# Nanobody variants against sulfur reduction protein DsrE

The target was the bacterial sulfur reduction protein DsrE: MKLAVILTKPPYGDVQAAEALRHSLGAVGDEIDLTMVLVDGGVLLSRKGQSQGETGYTNLGETLKDVVDMGGEVFADKTSLKECGLDVDDLIEGVQVVNGYDISERVRDADKTMIF

The starting nanobody, numbered sequentially along its chain, was: EVQLVESGGGLVQPGRSLTLSCAASGFTVDEYFMGWYRQAPGKQRELVAAILRPLKYYADSVKGRFTISRDNAKNSIYLQMNSLRPEDTALYYCAAREKGSRHFYWGQGTQVTVSS

Co-folded model of the target and the binder:
């Protein structure tokens, strides 16, 4: 089975990133082929070195890295990264930069898609 | 040497509760992906619940009935199983995955049988 998880919202002050990661964690733990796609504000989840302080934002970036380490594929949209002022050197290791055509192709190939 | 030892399985009537325990040695449970899996006769092994950092995952079939927890002082994880049903009958396994590794460590399993 192939699962696509699309995150559109930033990780700050919003439960959507945590929900996306929770489903992704279940997928990689159950040996499901996971494709996680970060677009719009969601690309901020892939920024390395995030400090969350006392804002209630937990180690979601570390959890994203664990999803990658467990065999999940994580893709960040190139246009969205530029709009957020991020380049490849700002990203957690293992996150792949892709364009909209690559995203459409991968999402079309999934058996199920979830959007957050 | 990494070891996982499950306990707490048994024969129970439908609607009753059980708590499974998994004692870990050779690593600390708070930094690893830890999961409870089950395998019923003639079926594939499935992920039931998982814990990683602050995030928890539950399979849809057990959500609202089962709770995973971690006790760092006892280096253990638990699965509280409430409102048990005959379809929960299975061999339950504890599993762990080290960060940066592709390998899962498995316990020998503990049998849960739910029947009248």
């Amino acid at each position: 089975m192939k699962l696509a998880v699309i995150l559109t919202k930033p990780p700050y002050g919003d439960v959507q990133a945590a929900e996306a990661l929770r489903h992704s964690l279940g997928a990689v733990g159950d040996e499901i082929d996971l494709t996680m796609v970060l677009v719009d504000g969601g690309v901020l989840l892939s920024r390395k070195g995030q400090s969350q302080g006392e804002t209630g934002y937990t180690n979601l970036g570390e959890t994203l890295k664990d999803v990658v380490d467990m065999g999940g594929e994580v893709f960040a949209d190139k246009t969205s990264l530029k709009e957020c002022g991020l380049d490849v050197d700002d990203l957690i290791e293992g996150v792949q930069v892709v364009n909209g055509y690559d995203i459409s192709e991968r999402v079309r190939d999934a058996d199920k898609t979830m959007i957050f | 040497e990494v070891q996982l030892v499950e306990s707490g399985g048994g024969l129970v009537q439908p609607g009753r509760s059980l708590t499974l325990s998994c004692a870990a040695s050779g690593f600390t449970v708070d930094e690893y992906f830890m999961g409870w899996y089950r395998q019923a006769p003639g079926k594939q092994r499935e992920l039931v619940a998982a814990i990683l950092r602050p995030l928890k995952y539950y399979a849809d079939s057990v959500k609202g009935r089962f709770t995973i927890s971690r006790d760092n002082a006892k280096n253990s994880i638990y699965l509280q199983m409430n409102s048990l049903r005959p379809e929960d009958t299975a061999l339950y396994y504890c599993a762990a995955r080290e960060k940066g590794s592709r390998h899962f460590y498995w316990g020998q399993g503990t049998q849960v049988t739910v029947s009248s």

All structures and effects on binding were computed, not measured, and reflect how a predicted interface was judged.

## The CDR3 loop

The first mutant carried S101A in the binder's CDR3, and predicted affinity decreased. S101 had only grazed target D69, and with alanine the nanobody could not be placed reliably. So faint a contact did not explain the loss. The starting sequence remained the working design.

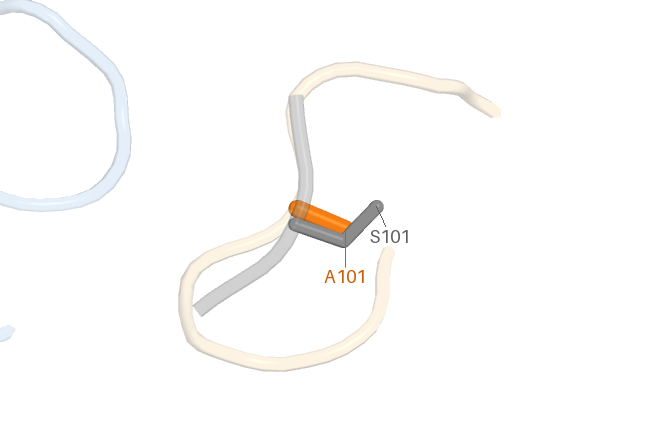
Close-up of S101A, with the old side chain gray and the new one orange; target residues, blue in the close-ups, are too distant to be drawn here. These views use one predicted model apiece and draw its polar contacts as dashes; the text goes by what most predictions agree on, which may be fewer bonds.

With K99R, in the same loop, computed binding was essentially unchanged. The lysine had brushed target D66 and D69, whereas the arginine formed a salt bridge with D66. That charge pair brought no net benefit, perhaps because it cost both groups some of their hydration, and K99 stayed.

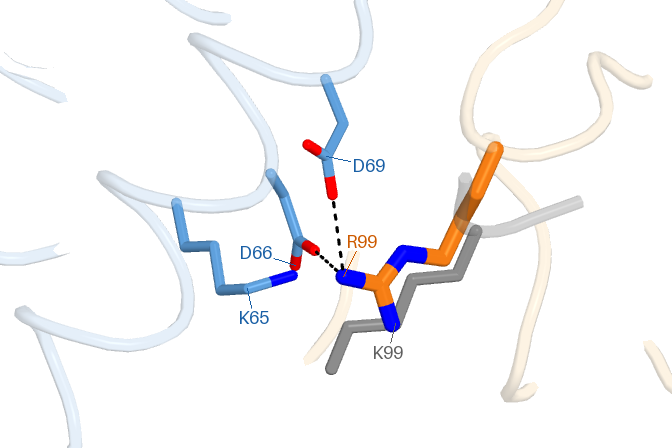
K99R beside target K65, D66 and D69.

## CDR1, CDR2 and the helical face

Combining F33R in CDR1, L55P in CDR2 and R97Q in CDR3 made the modelled interface deteriorate sharply. F33 had rested against target L25, G29 and M70, L55 against target L21 and T63, and R97 against target M70. The mutant had no dependable binding mode. A charge on a nonpolar patch or a proline constraining the loop could each have done harm, but their effects could not be separated.

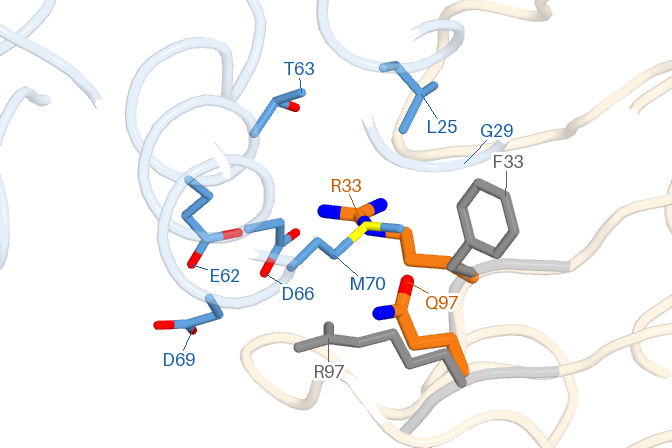
F33R and R97Q, laid onto the working design's pose, with target residues including L25, G29, D66 and M70.

Computed binding went down when F33L was joined by L55I and K56T in CDR2. The first two substitutions kept the side chains facing target L25 and L21 hydrophobic but changed their shapes, while the third replaced a lysine that had only skimmed target R22. The new contacts were too uncertain to read. Hydrophobicity alone may not have been enough, although no single substitution could be blamed.

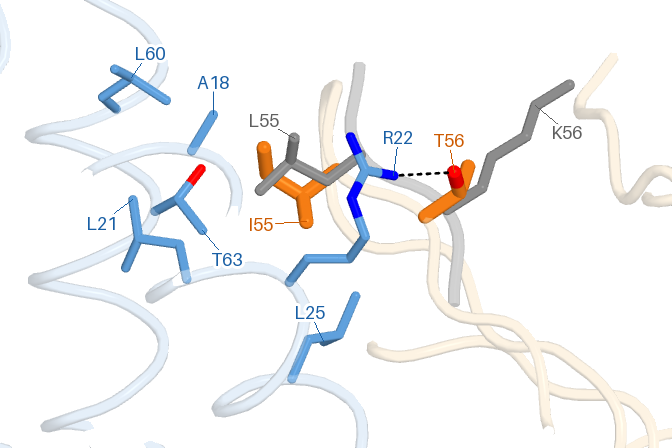
L55I and K56T among target A18, L21, R22, L25, L60 and T63.

F33W, made alone, decreased predicted affinity. The phenyl ring had lain across target L25, G29 and M70, and with tryptophan the complex was no longer well defined. Since both residues are aromatic, the likely problem was the size or shape of the indole.

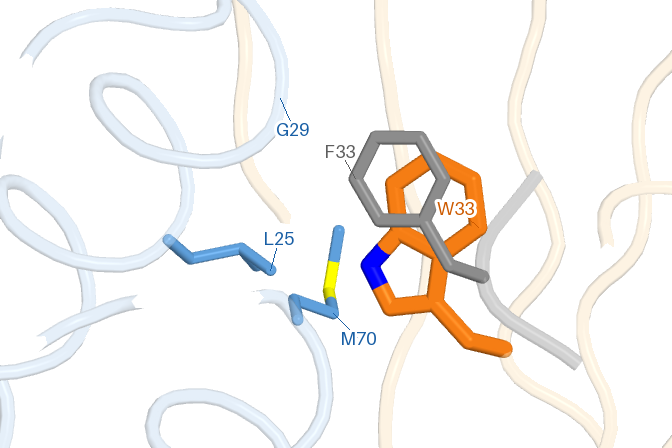
F33W against target L25, G29 and M70.

The CDR2 substitution Y57R sent computed binding down steeply. The tyrosine had covered target G26, where the lack of a side chain lets a flat ring approach the helix backbone. The arginine mutant could not be positioned with confidence. Losing that fit, and perhaps bringing a positive charge near target R22, would account for the result.

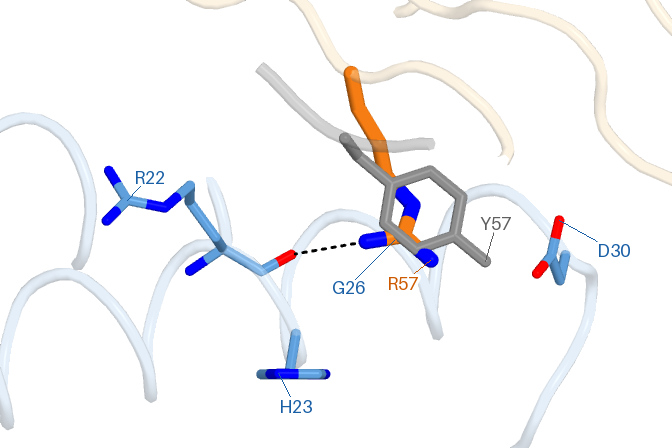
Binder Y57R with target R22, H23, G26 and D30.

## Contacts along CDR3 and CDR2

The CDR3 substitution G100K increased predicted affinity. Glycine had scarcely reached target D69, whereas lysine lay against it. The neighbouring binder residue K99 also settled onto target D66 and made a backbone-to-backbone hydrogen bond with target M70. A positive side chain plausibly suited this acidic stretch, and replacing a flexible glycine may have steadied the loop. This mutant became the working design.

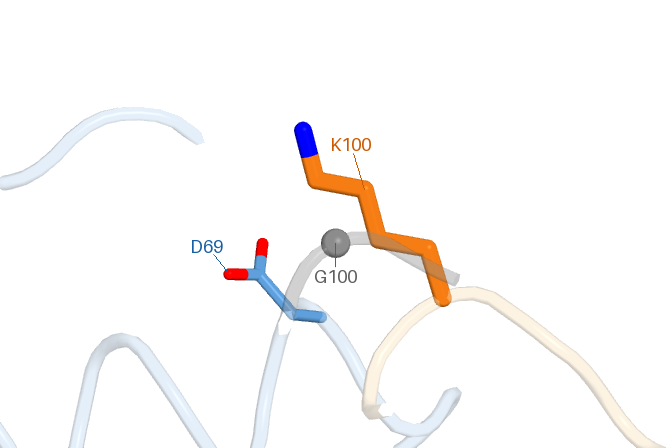
G100K next to target D69.

With P54T in CDR2, the modelled interface improved. In the working design the proline had leaned on target N59. Threonine instead sat against target T58 and hydrogen-bonded to it, so a small polar residue appeared to suit this target loop, though release of proline's backbone constraint could also have helped. P54T was carried forward alongside G100K.

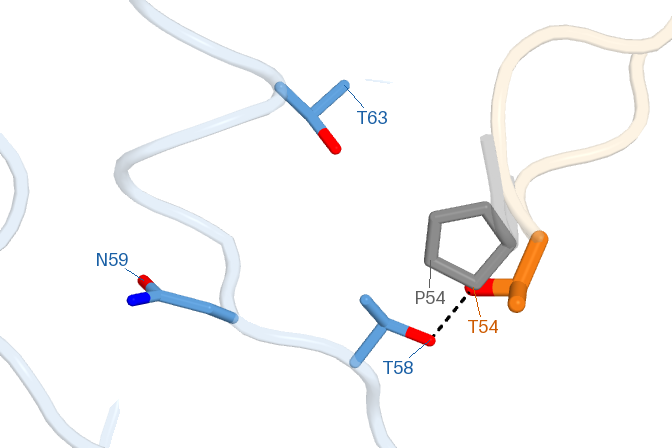
P54T with target T58, N59 and T63.

One position along, L55W produced a large decrease in predicted affinity. The leucine had nestled among target L21, R22 and L25, and no trustworthy placement emerged for the tryptophan mutant. The site probably had room for a medium aliphatic side chain but not for a rigid double ring. L55 was retained.

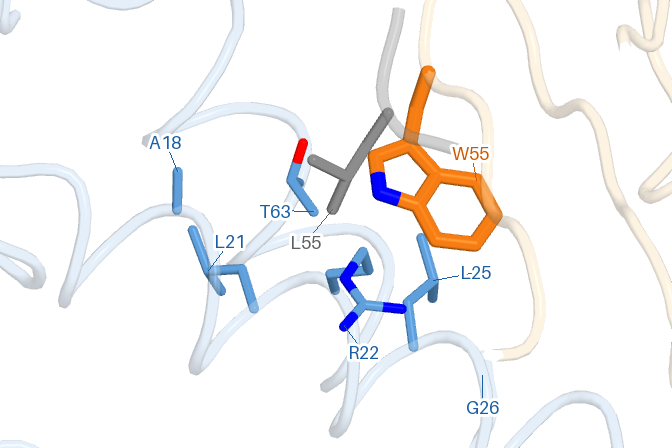
L55W among target A18, L21, R22, L25, G26 and T63.

## The flanks near target R22 and M70

The next mutant combined K56T in CDR2 with R97L and K99A in CDR3, and computed binding went up. T56 kept the backbone hydrogen bond that lysine had made to target R22 and added another hydrogen bond to the same residue, while removing a positive charge beside it. L97 stayed against target M70, although arginine's hydrogen bond to the M70 backbone disappeared. A99 gave up both the salt bridge to target D66 and the backbone bond to M70, leaving only glancing contacts.

Elsewhere, binder L55 reached target L60, and binder R102 came to lie on M70 and hydrogen-bond to the backbone of target D69. The gains apparently outweighed the lost polar contacts, but the credit belonged to the set. All three substitutions entered the working design.

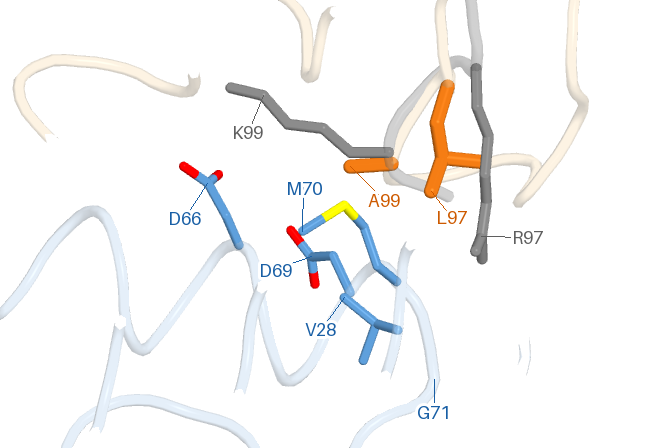
K99A and R97L with target V28, D66, D69, M70 and G71.

When T54E was combined with the reversions L97R and A99K, the modelled interface deteriorated. T54 by then only brushed target T58, and glutamate rested on target N59 instead. R97 hydrogen-bonded to the backbones of target V28 and M70, and K99 recovered its D66 salt bridge and M70 backbone bond. However, binder R102 lost its hold on D69 and M70, and framework L47 lost its backbone hydrogen bond to target D30. The long basic residues may have competed with R102, though the glutamate could also have contributed. The mutant was set aside.

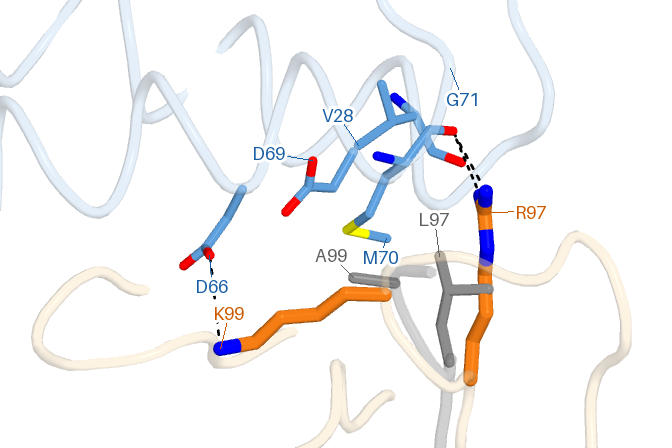
A99K and L97R with target V28, D66, D69, M70 and G71.

T56E left predicted affinity about where it was. Glutamate preserved the backbone hydrogen bond to target R22, lost threonine's additional one and formed no salt bridge despite its complementary charge. This suggested that the extra bond from threonine was not essential. The working design kept T56.

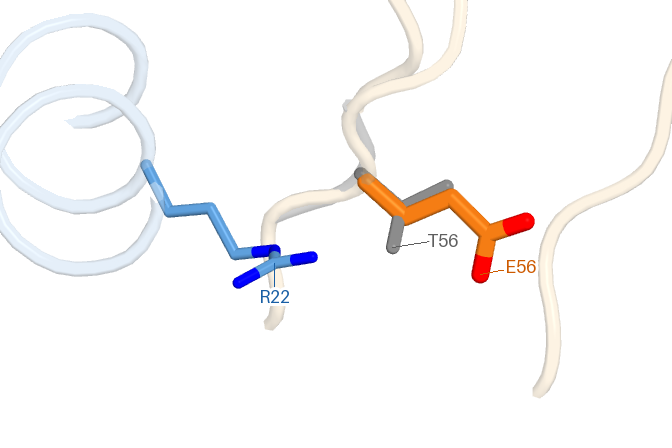
T56E beside target R22.

## The hydrophobic patch around target L25

Computed binding went down markedly with F33I in CDR1. Isoleucine still touched target L25 and M70 but no longer reached G29. Binder A50 and Y57 gained contact with L25, while binder L55 lost it and R102 lost contact with target G71. A side chain branched close to the backbone seemingly could not replace a flat ring lying over a glycine.

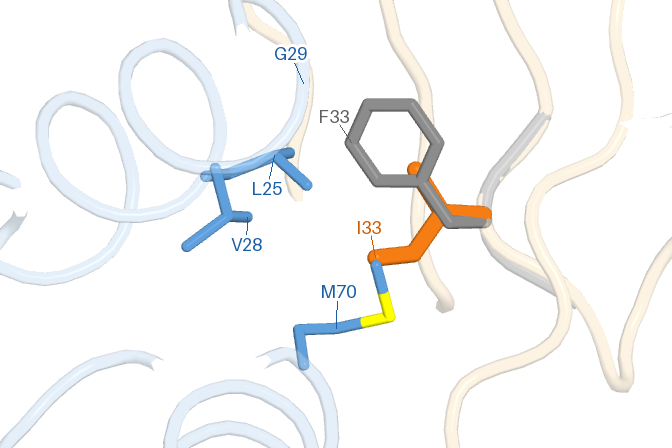
F33I against target L25, V28, G29 and M70.

F33S together with the CDR3 substitutions L97M and A99R greatly decreased predicted affinity. Serine removed the ring spanning target L25, G29 and M70, methionine replaced the leucine on M70, and arginine added bulk near target D66 and D69. The resulting complex was too uncertain to interpret. The other mutants at position 33 made serine the leading suspect, but it was not tested alone.

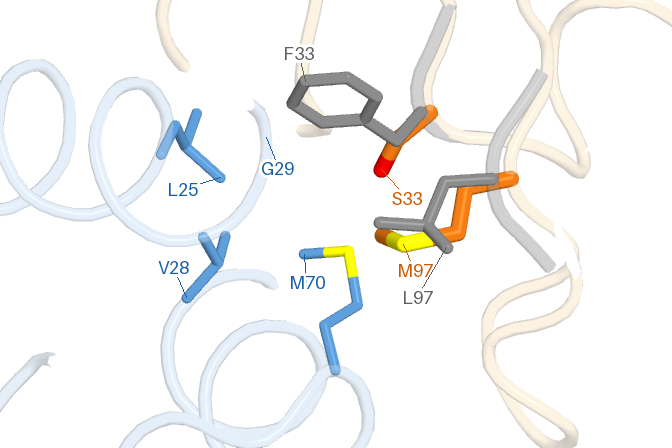
F33S and L97M, laid onto the working design's pose, with target L25, V28, G29 and M70.

In the mutant bearing L55W, A99I and R102G, the modelled interface deteriorated severely. L55 had fitted against target L21, L25 and L60, A99 had made only light contacts, and R102 had engaged target D69, M70 and G71. No reliable arrangement replaced these. L55W had already been damaging alone and may have sufficed, so the cost of losing R102 remained unknown.

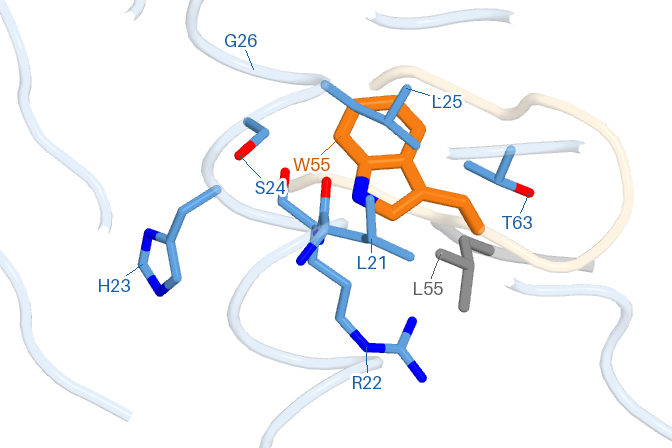
L55W, laid onto the working design's pose, with target residues including L21, R22, L25 and T63.

## The target loops at the rim

T54V in CDR2 made no appreciable difference to computed binding. Threonine's faint contact with target T58 gave way to valine resting on target N59. Valine has nearly the same shape without the hydroxyl, so hydrogen bonding here seemed dispensable in this background. T54 stayed.

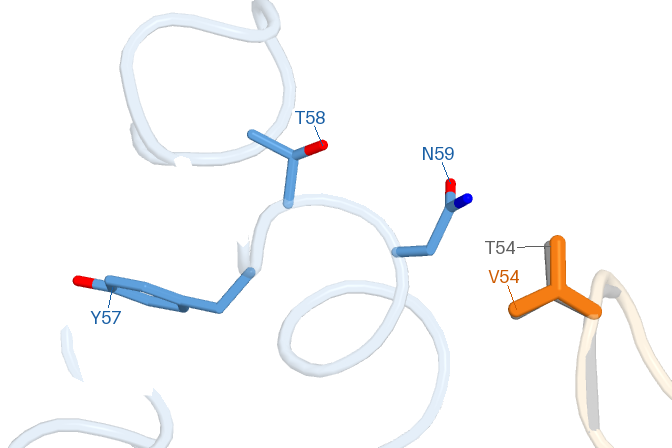
T54V with the target's Y57, T58 and N59.

Predicted affinity decreased with F104L in CDR3. Phenylalanine had lain along target E31, which leucine hardly reached. The ring probably offered a broader surface to the nonpolar stem of the glutamate, and F104 was retained.

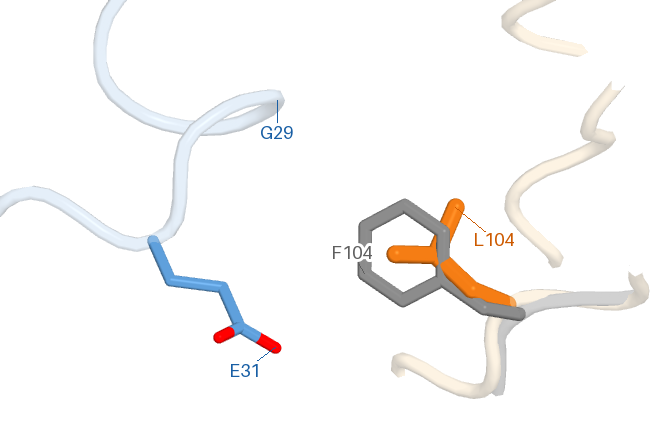
F104L near target G29 and E31.

## The interface as a whole

The best design overall carried P54T, K56T, R97L, K99A and G100K, and its confidently modelled interface was greatly improved over the start.

Its sequence was: EVQLVESGGGLVQPGRSLTLSCAASGFTVDEYFMGWYRQAPGKQRELVAAILRTLTYYADSVKGRFTISRDNAKNSIYLQMNSLRPEDTALYYCAALEAKSRHFYWGQGTQVTVSS

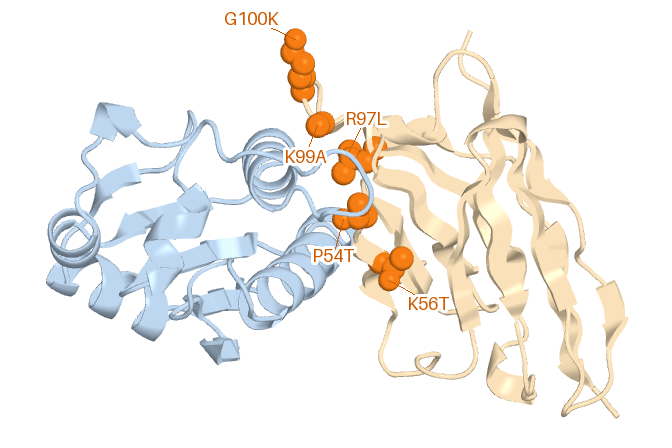
The whole final complex, with the target pale blue, the binder pale orange and side chains that differ from the start as orange spheres.

The predictions favored a closely fitted hydrophobic centre on the binder: phenylalanine at 33 over target L25, G29 and M70, leucine at 55 against target L21, L25 and L60, and tyrosine at 57 over target G26. Phenylalanine at 104 extended the contact to target E31. Binder Y37 and L47 hydrogen-bonded to target G29 and D30, L52 lay on target L25 and D66, and R53 formed salt bridges with target E62 and D66, although these binder positions were never varied.

Around that centre, predicted binding favored lysine over glycine at 100 and serine over alanine at 101. Leucine at 97 and alanine at 99 did well as a set with T56, in an arrangement where R102 reached target D69 and M70. Position 54 accepted threonine or valine, and position 56 threonine or glutamate.

The predictions argued against replacing F33, even with another hydrophobic residue, and against tryptophan at 55, arginine at 57 or leucine at 104. They also gave no reason to pursue a salt bridge from position 99 to target D66 for its own sake, since the fit of the whole loop appeared to matter more.